Mutating a minibinder against YedF

The target is the sulfurtransferase-like selenium metabolism protein YedF from Facklamia, or possibly one domain of it.

Target sequence: MAEYIVVINSDKLGSGNDDLGHTLMKSFVSVLAQAEELPKEVILYNGGVLLAKEGADTVEDLQSLADKGVSVKACGTCTSFYEMKDHLAVGEETNMRYILDAQRTAAKVVYPA

Starting binder sequence: SKLARIGRVIGFIIRTQTKIRRVRQAMARKGASEKLRKRLRELIRILEKYIARARRLIAEYLA

All structures and effects described here are model predictions, and none has been tested experimentally.

The first step makes R39→L in the binder's second helix, where R39 forms a salt bridge with target E54 and rests against target H87. The mutation is predicted to render the binder less sticky toward the target. No reliable pose emerges, but leucine offers neither charge nor hydrogen bonds, which probably suits this polar patch poorly.

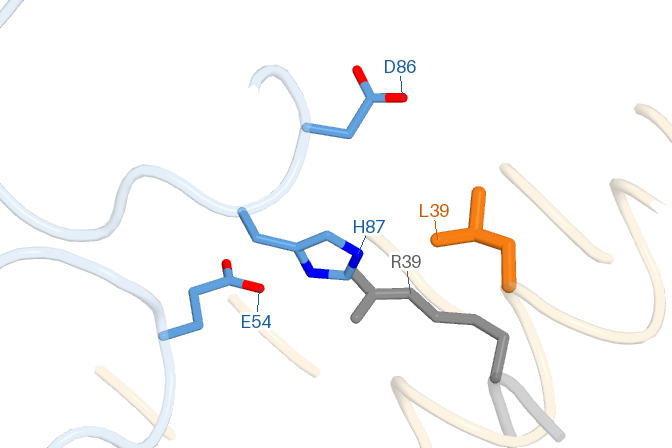
R39→L near target E54, D86 and H87, with the old side chain in gray, the new one in orange and target residues in blue. Throughout, dashed lines are the polar contacts of just the one model drawn; the discussion ignores those that don't recur across predictions.

The next step combines V9→T, K19→G and K49→R. V9 grazes target E60, K19 pairs with target E54, and K49 binds target D57 and the backbone of target G55. The predicted outcome is a greatly destabilized complex. Glycine removes a salt bridge and may loosen the first helix, although the three effects cannot be separated.

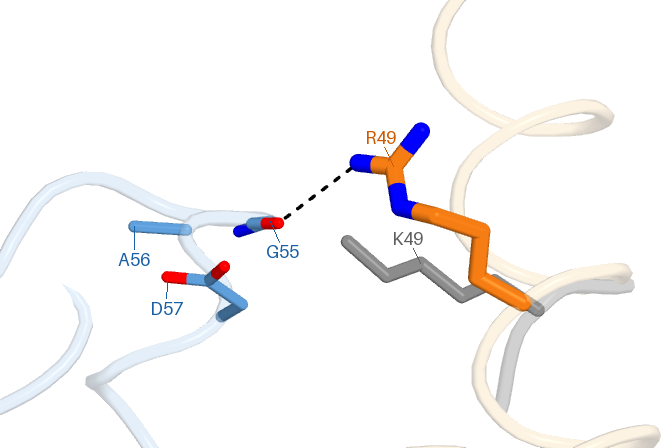
K49→R near target G55, A56 and D57.

R8→T, R15→W and K19→R all alter the first helix. R8 lies against target Q63 and S64 and pairs with target D67, R15 hydrogen-bonds to the backbone of target A89, and K19 pairs with target E54. If these mutations are made, the binder is expected to bind far worse. Its placement becomes uncertain, plausibly because two arginines that make polar contacts disappear together.

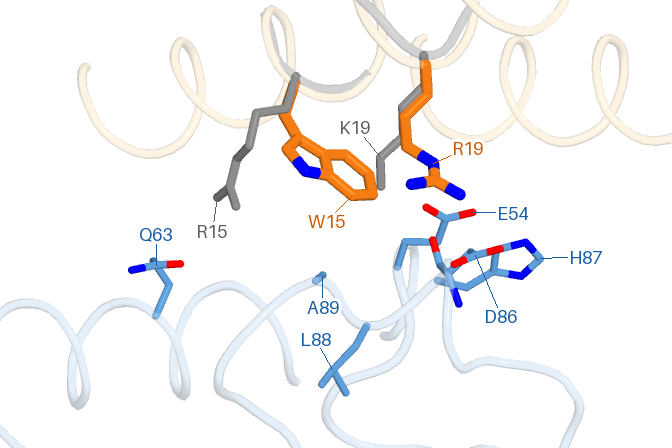
R15→W and K19→R overlaid on the parent pose, near target E54, H87 and A89.

V9→T is next joined by K38→E and I46→W. V9 lightly touches target E60, K38 has no lasting partner, and I46 sits against target E54 and G55. In the model, the binder becomes much less sticky. Tryptophan may crowd the target loop and glutamate may be repelled by the acidic surface, but neither is examined alone.

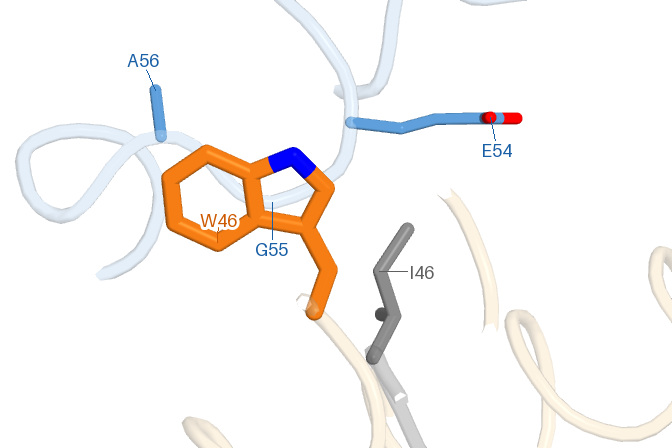
I46→W near target E54, G55 and A56.

K49→R is then made by itself, replacing the lysine that binds target G55 and D57. The computed stability of the complex is essentially unchanged, and the parent sequence stays. R49 keeps the backbone hydrogen bond but loses the salt bridge, while binder Y50 gains contact with target G55 and V59, and binder R53 bonds to the G55 backbone. These gains and losses may cancel.

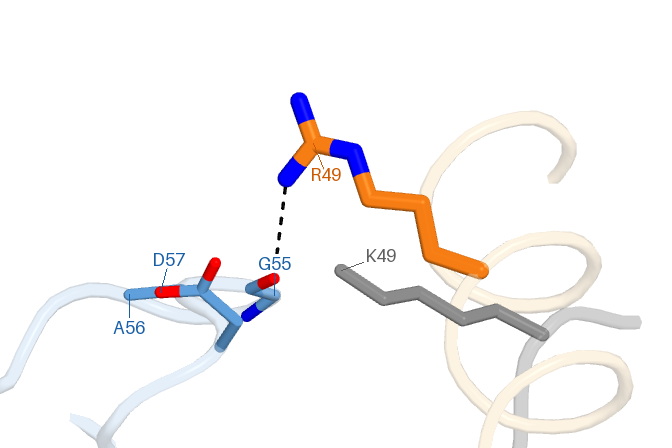
K49→R beside target G55, A56 and D57.

F12→R replaces a first-helix ring that lies against target V59 and Q63. With this mutation, the binder is predicted to bind far worse. No dependable pose is found; a long, charged side chain may fit poorly beside the nonpolar valine.

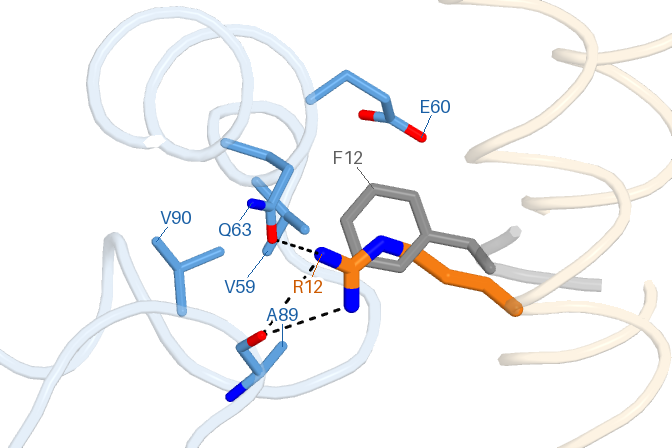
F12→R near target V59, E60 and Q63.

F12→W puts a larger ring at the same contact with target V59 and Q63. This is predicted to make the binder less sticky. The pose is again uncertain, and the result suggests limited room for extra bulk.

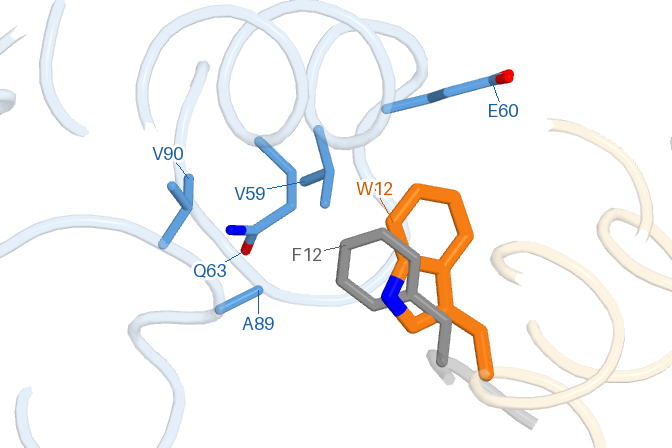
F12→W near target V59, E60 and Q63.

The following step makes R15→N, K19→R and R53→Y. The original residues bind the target's A89 backbone, E54 and E60, respectively. The modelled result is a strong destabilization of the complex. No single cause can be assigned, but asparagine has less reach than arginine, and tyrosine cannot form the salt bridge to target E60.

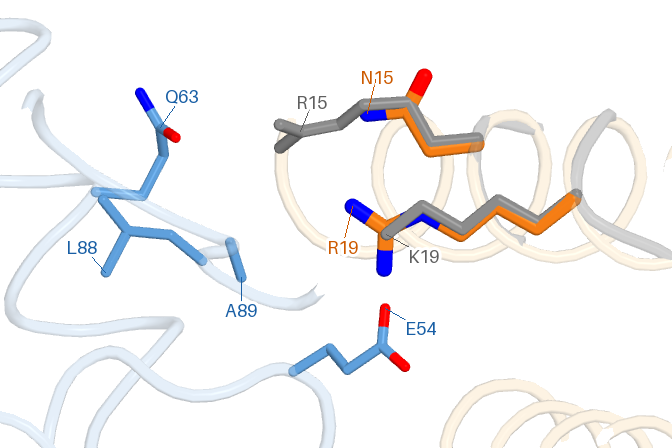
R15→N and K19→R overlaid on the parent pose, near target E54, L88 and A89.

R39→Y returns to the arginine that contacts target E54 and H87. If it is made, the binder is expected to bind better, and this variant becomes the parent sequence. Y39 rests against H87 and hydrogen-bonds to both target residues, while binder K19 gains a bond to the backbone of target D86. Tyrosine probably suits the site because it combines a flat packing surface with a polar tip, both absent from leucine.

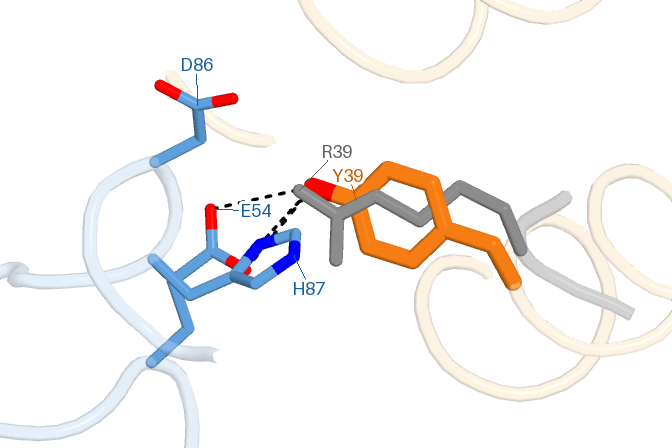
R39→Y near target E54, D86 and H87.

R8→E reverses the charge of the residue that touches target Q63 and S64 and pairs with target D67. The binder is predicted to become less sticky. Its pose is unresolved, but glutamate would be expected to repel the aspartate that arginine attracts.

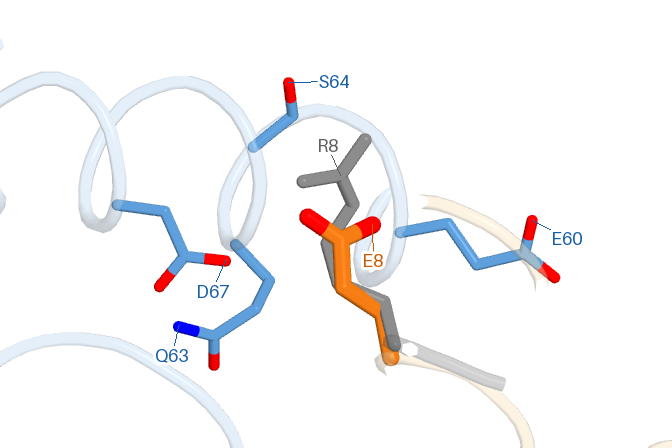
R8→E near target Q63, S64 and D67.

F12→H, Y39→R and K49→R are applied together. F12 contacts target V59 and Q63, Y39 bonds to target E54 and H87, and K49 binds target G55 and D57. The computed outcome is a much less stable complex. Undoing the tyrosine probably contributes, and since K49→R was neutral earlier, the histidine may add to the loss.

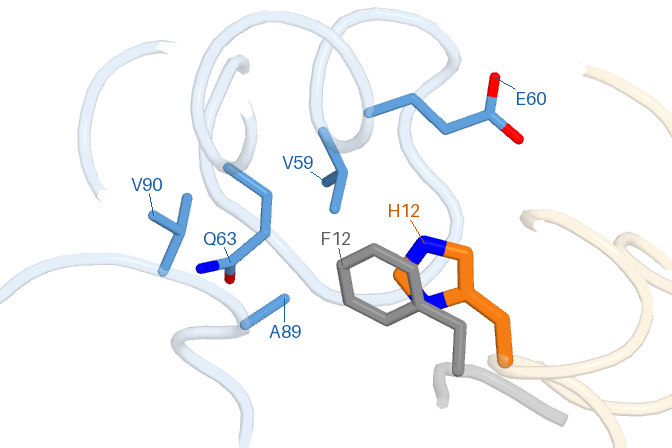
F12→H near target V59, E60 and Q63.

L57→H changes a second-helix residue that only brushes target E60. With it, the binder is predicted to bind far worse. So slight a contact does not explain the result, though leucine might help hold the binder's helices together.

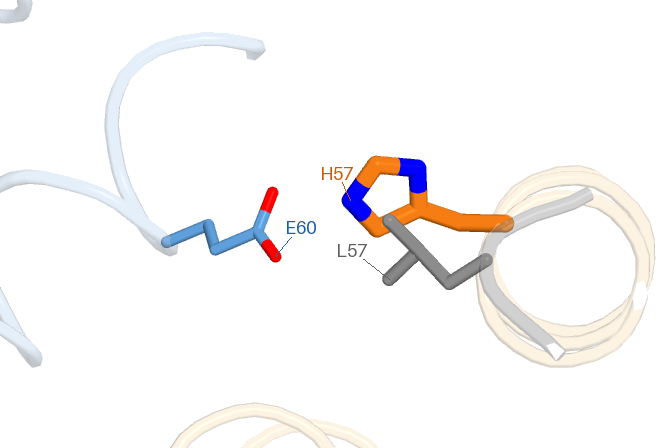
L57→H overlaid on the parent pose, near target E60.

F12→N exchanges the ring against target V59 and Q63 for a small amide. The mutation is predicted to render the binder stickier and enters the parent sequence. N12 hydrogen-bonds to target E60 and Q63, and the pose shifts. Binder R5 and K38 gain salt bridges to target D61 and E83, and binder R8 meets target E60. In exchange, binder R15 loses its bond to target A89, binder K19 its packing on target E54, and binder Y39 its bond to E54. A compact, neutral hydrogen-bonding group apparently permits a fit that the larger side chains do not.

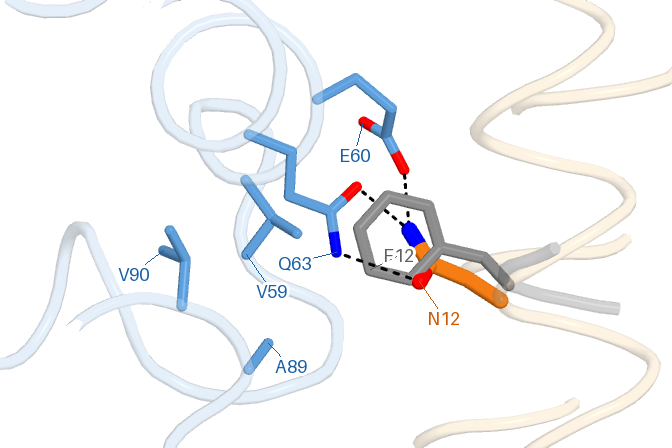
F12→N near target V59, E60 and Q63.

V9→R replaces a valine that now sits firmly against target E60. The predicted effect is a greatly destabilized complex. No trustworthy pose results, and despite its complementary charge, arginine may be too large for this close contact.

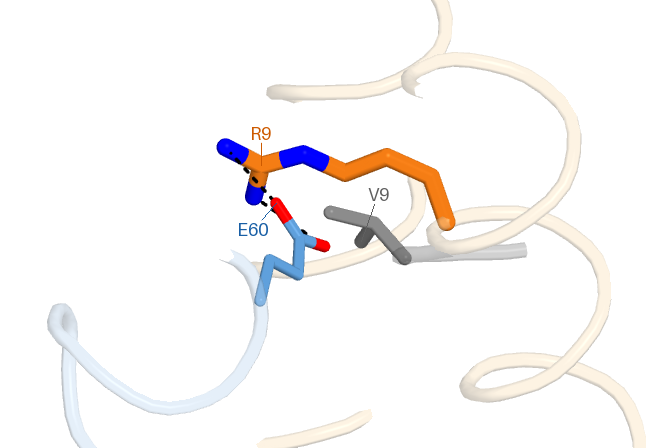
V9→R near target E60.

Y39→F, L43→H and R56→Q alter the second helix. Y39 now rests on target D86 and H87, L43 skims target E54 and H87, and R56 has no regular partner. If all three are made, the binder is expected to bind far worse. Loss of the hydroxyl or of leucine packing could be responsible, but the contacts do not settle the question.

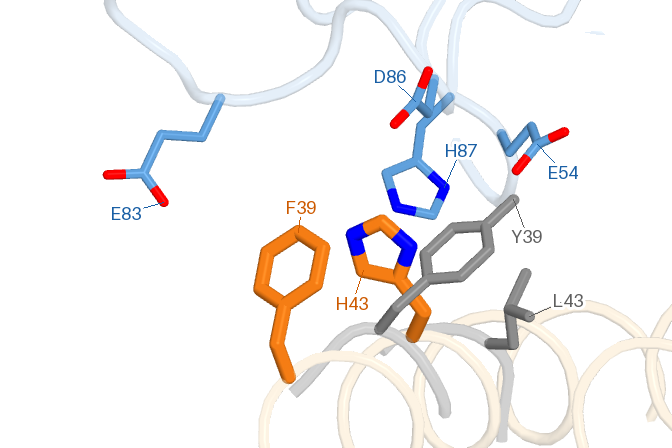
Y39→F and L43→H overlaid on the parent pose, near target E54, D86 and H87.

K2→L changes a residue near the binder's N terminus that has no sustained target contact. The model predicts a less sticky binder. L2 has no such contact either, so the interface offers no direct explanation, although reduced positive charge could matter opposite an acidic surface.

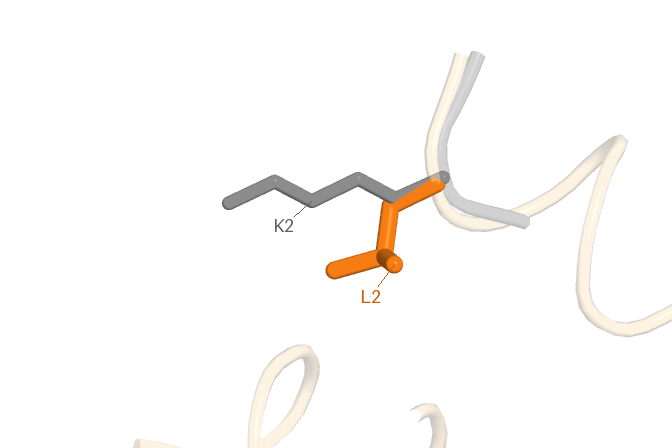
K2→L, with no target residue close enough to be drawn.

Another step combines Q17→I, K49→R and R55→I. Q17 and R55 make no consistent target contact, while K49 now simply lies against target G55. The computed outcome is a more stable complex, and all three mutations are retained. R49 keeps that contact and adds a bond to the G55 backbone and a salt bridge with target D57. The isoleucines do not engage the target. Arginine's reach may suit the shifted pose, but it was neutral in the earlier one and cannot be credited separately here.

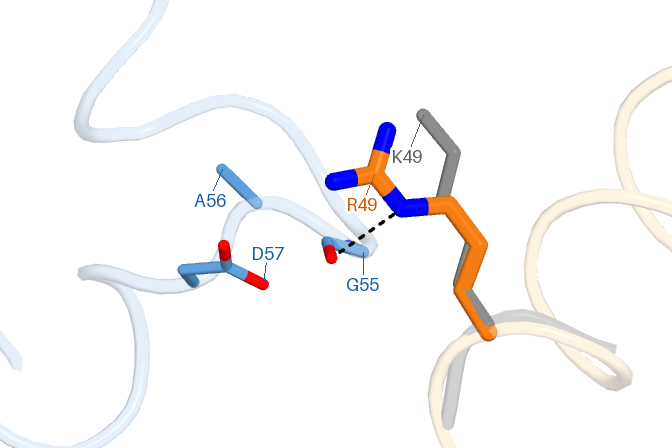
K49→R near target G55, A56 and D57.

The best design overall carries F12→N, Q17→I, R39→Y, K49→R and R55→I. It is predicted to bind far better than the starting binder, with a confidently modelled interface.

Final binder sequence: SKLARIGRVIGNIIRTITKIRRVRQAMARKGASEKLRKYLRELIRILERYIARAIRLIAEYLA

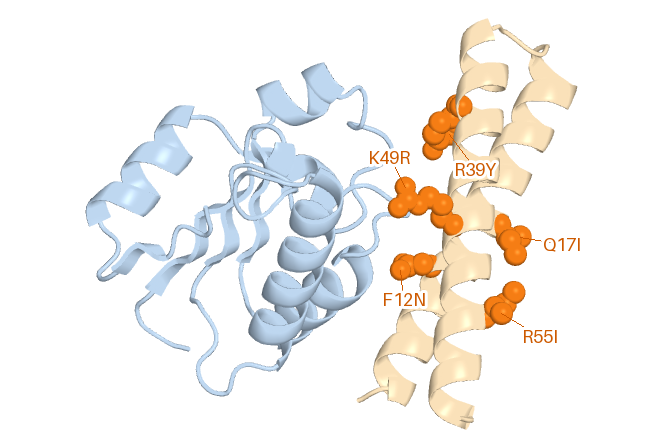
The final complex, with the target in pale blue, the binder in pale orange and side chains that differ from the start as orange spheres.

The predictions favor a binder that meets this acidic surface with well-placed positive charges. Binder R5 pairs with target D61, R8 with D67, R15 and K19 with E54, K38 with E83, R49 with D57, and R53 with D57 and E60. Binder R49, Y50 and R53 also hydrogen-bond to the backbone of the target loop at G55, and binder E42 and I46 pack against target H87. The clearest individual preferences are for a small, neutral hydrogen-bonding residue at binder position 12, facing target E60 and Q63, and for tyrosine at binder position 39, beside target H87.

Within the binder, the predictions disfavor arginine at 9 or 12, tryptophan at 12, glutamate at 8 and leucine at 39. They also favor keeping K2 and L57, although neither makes much contact with the target. Binder R56 remains near the like-charged target K26, a possible repulsion that no step examines in isolation.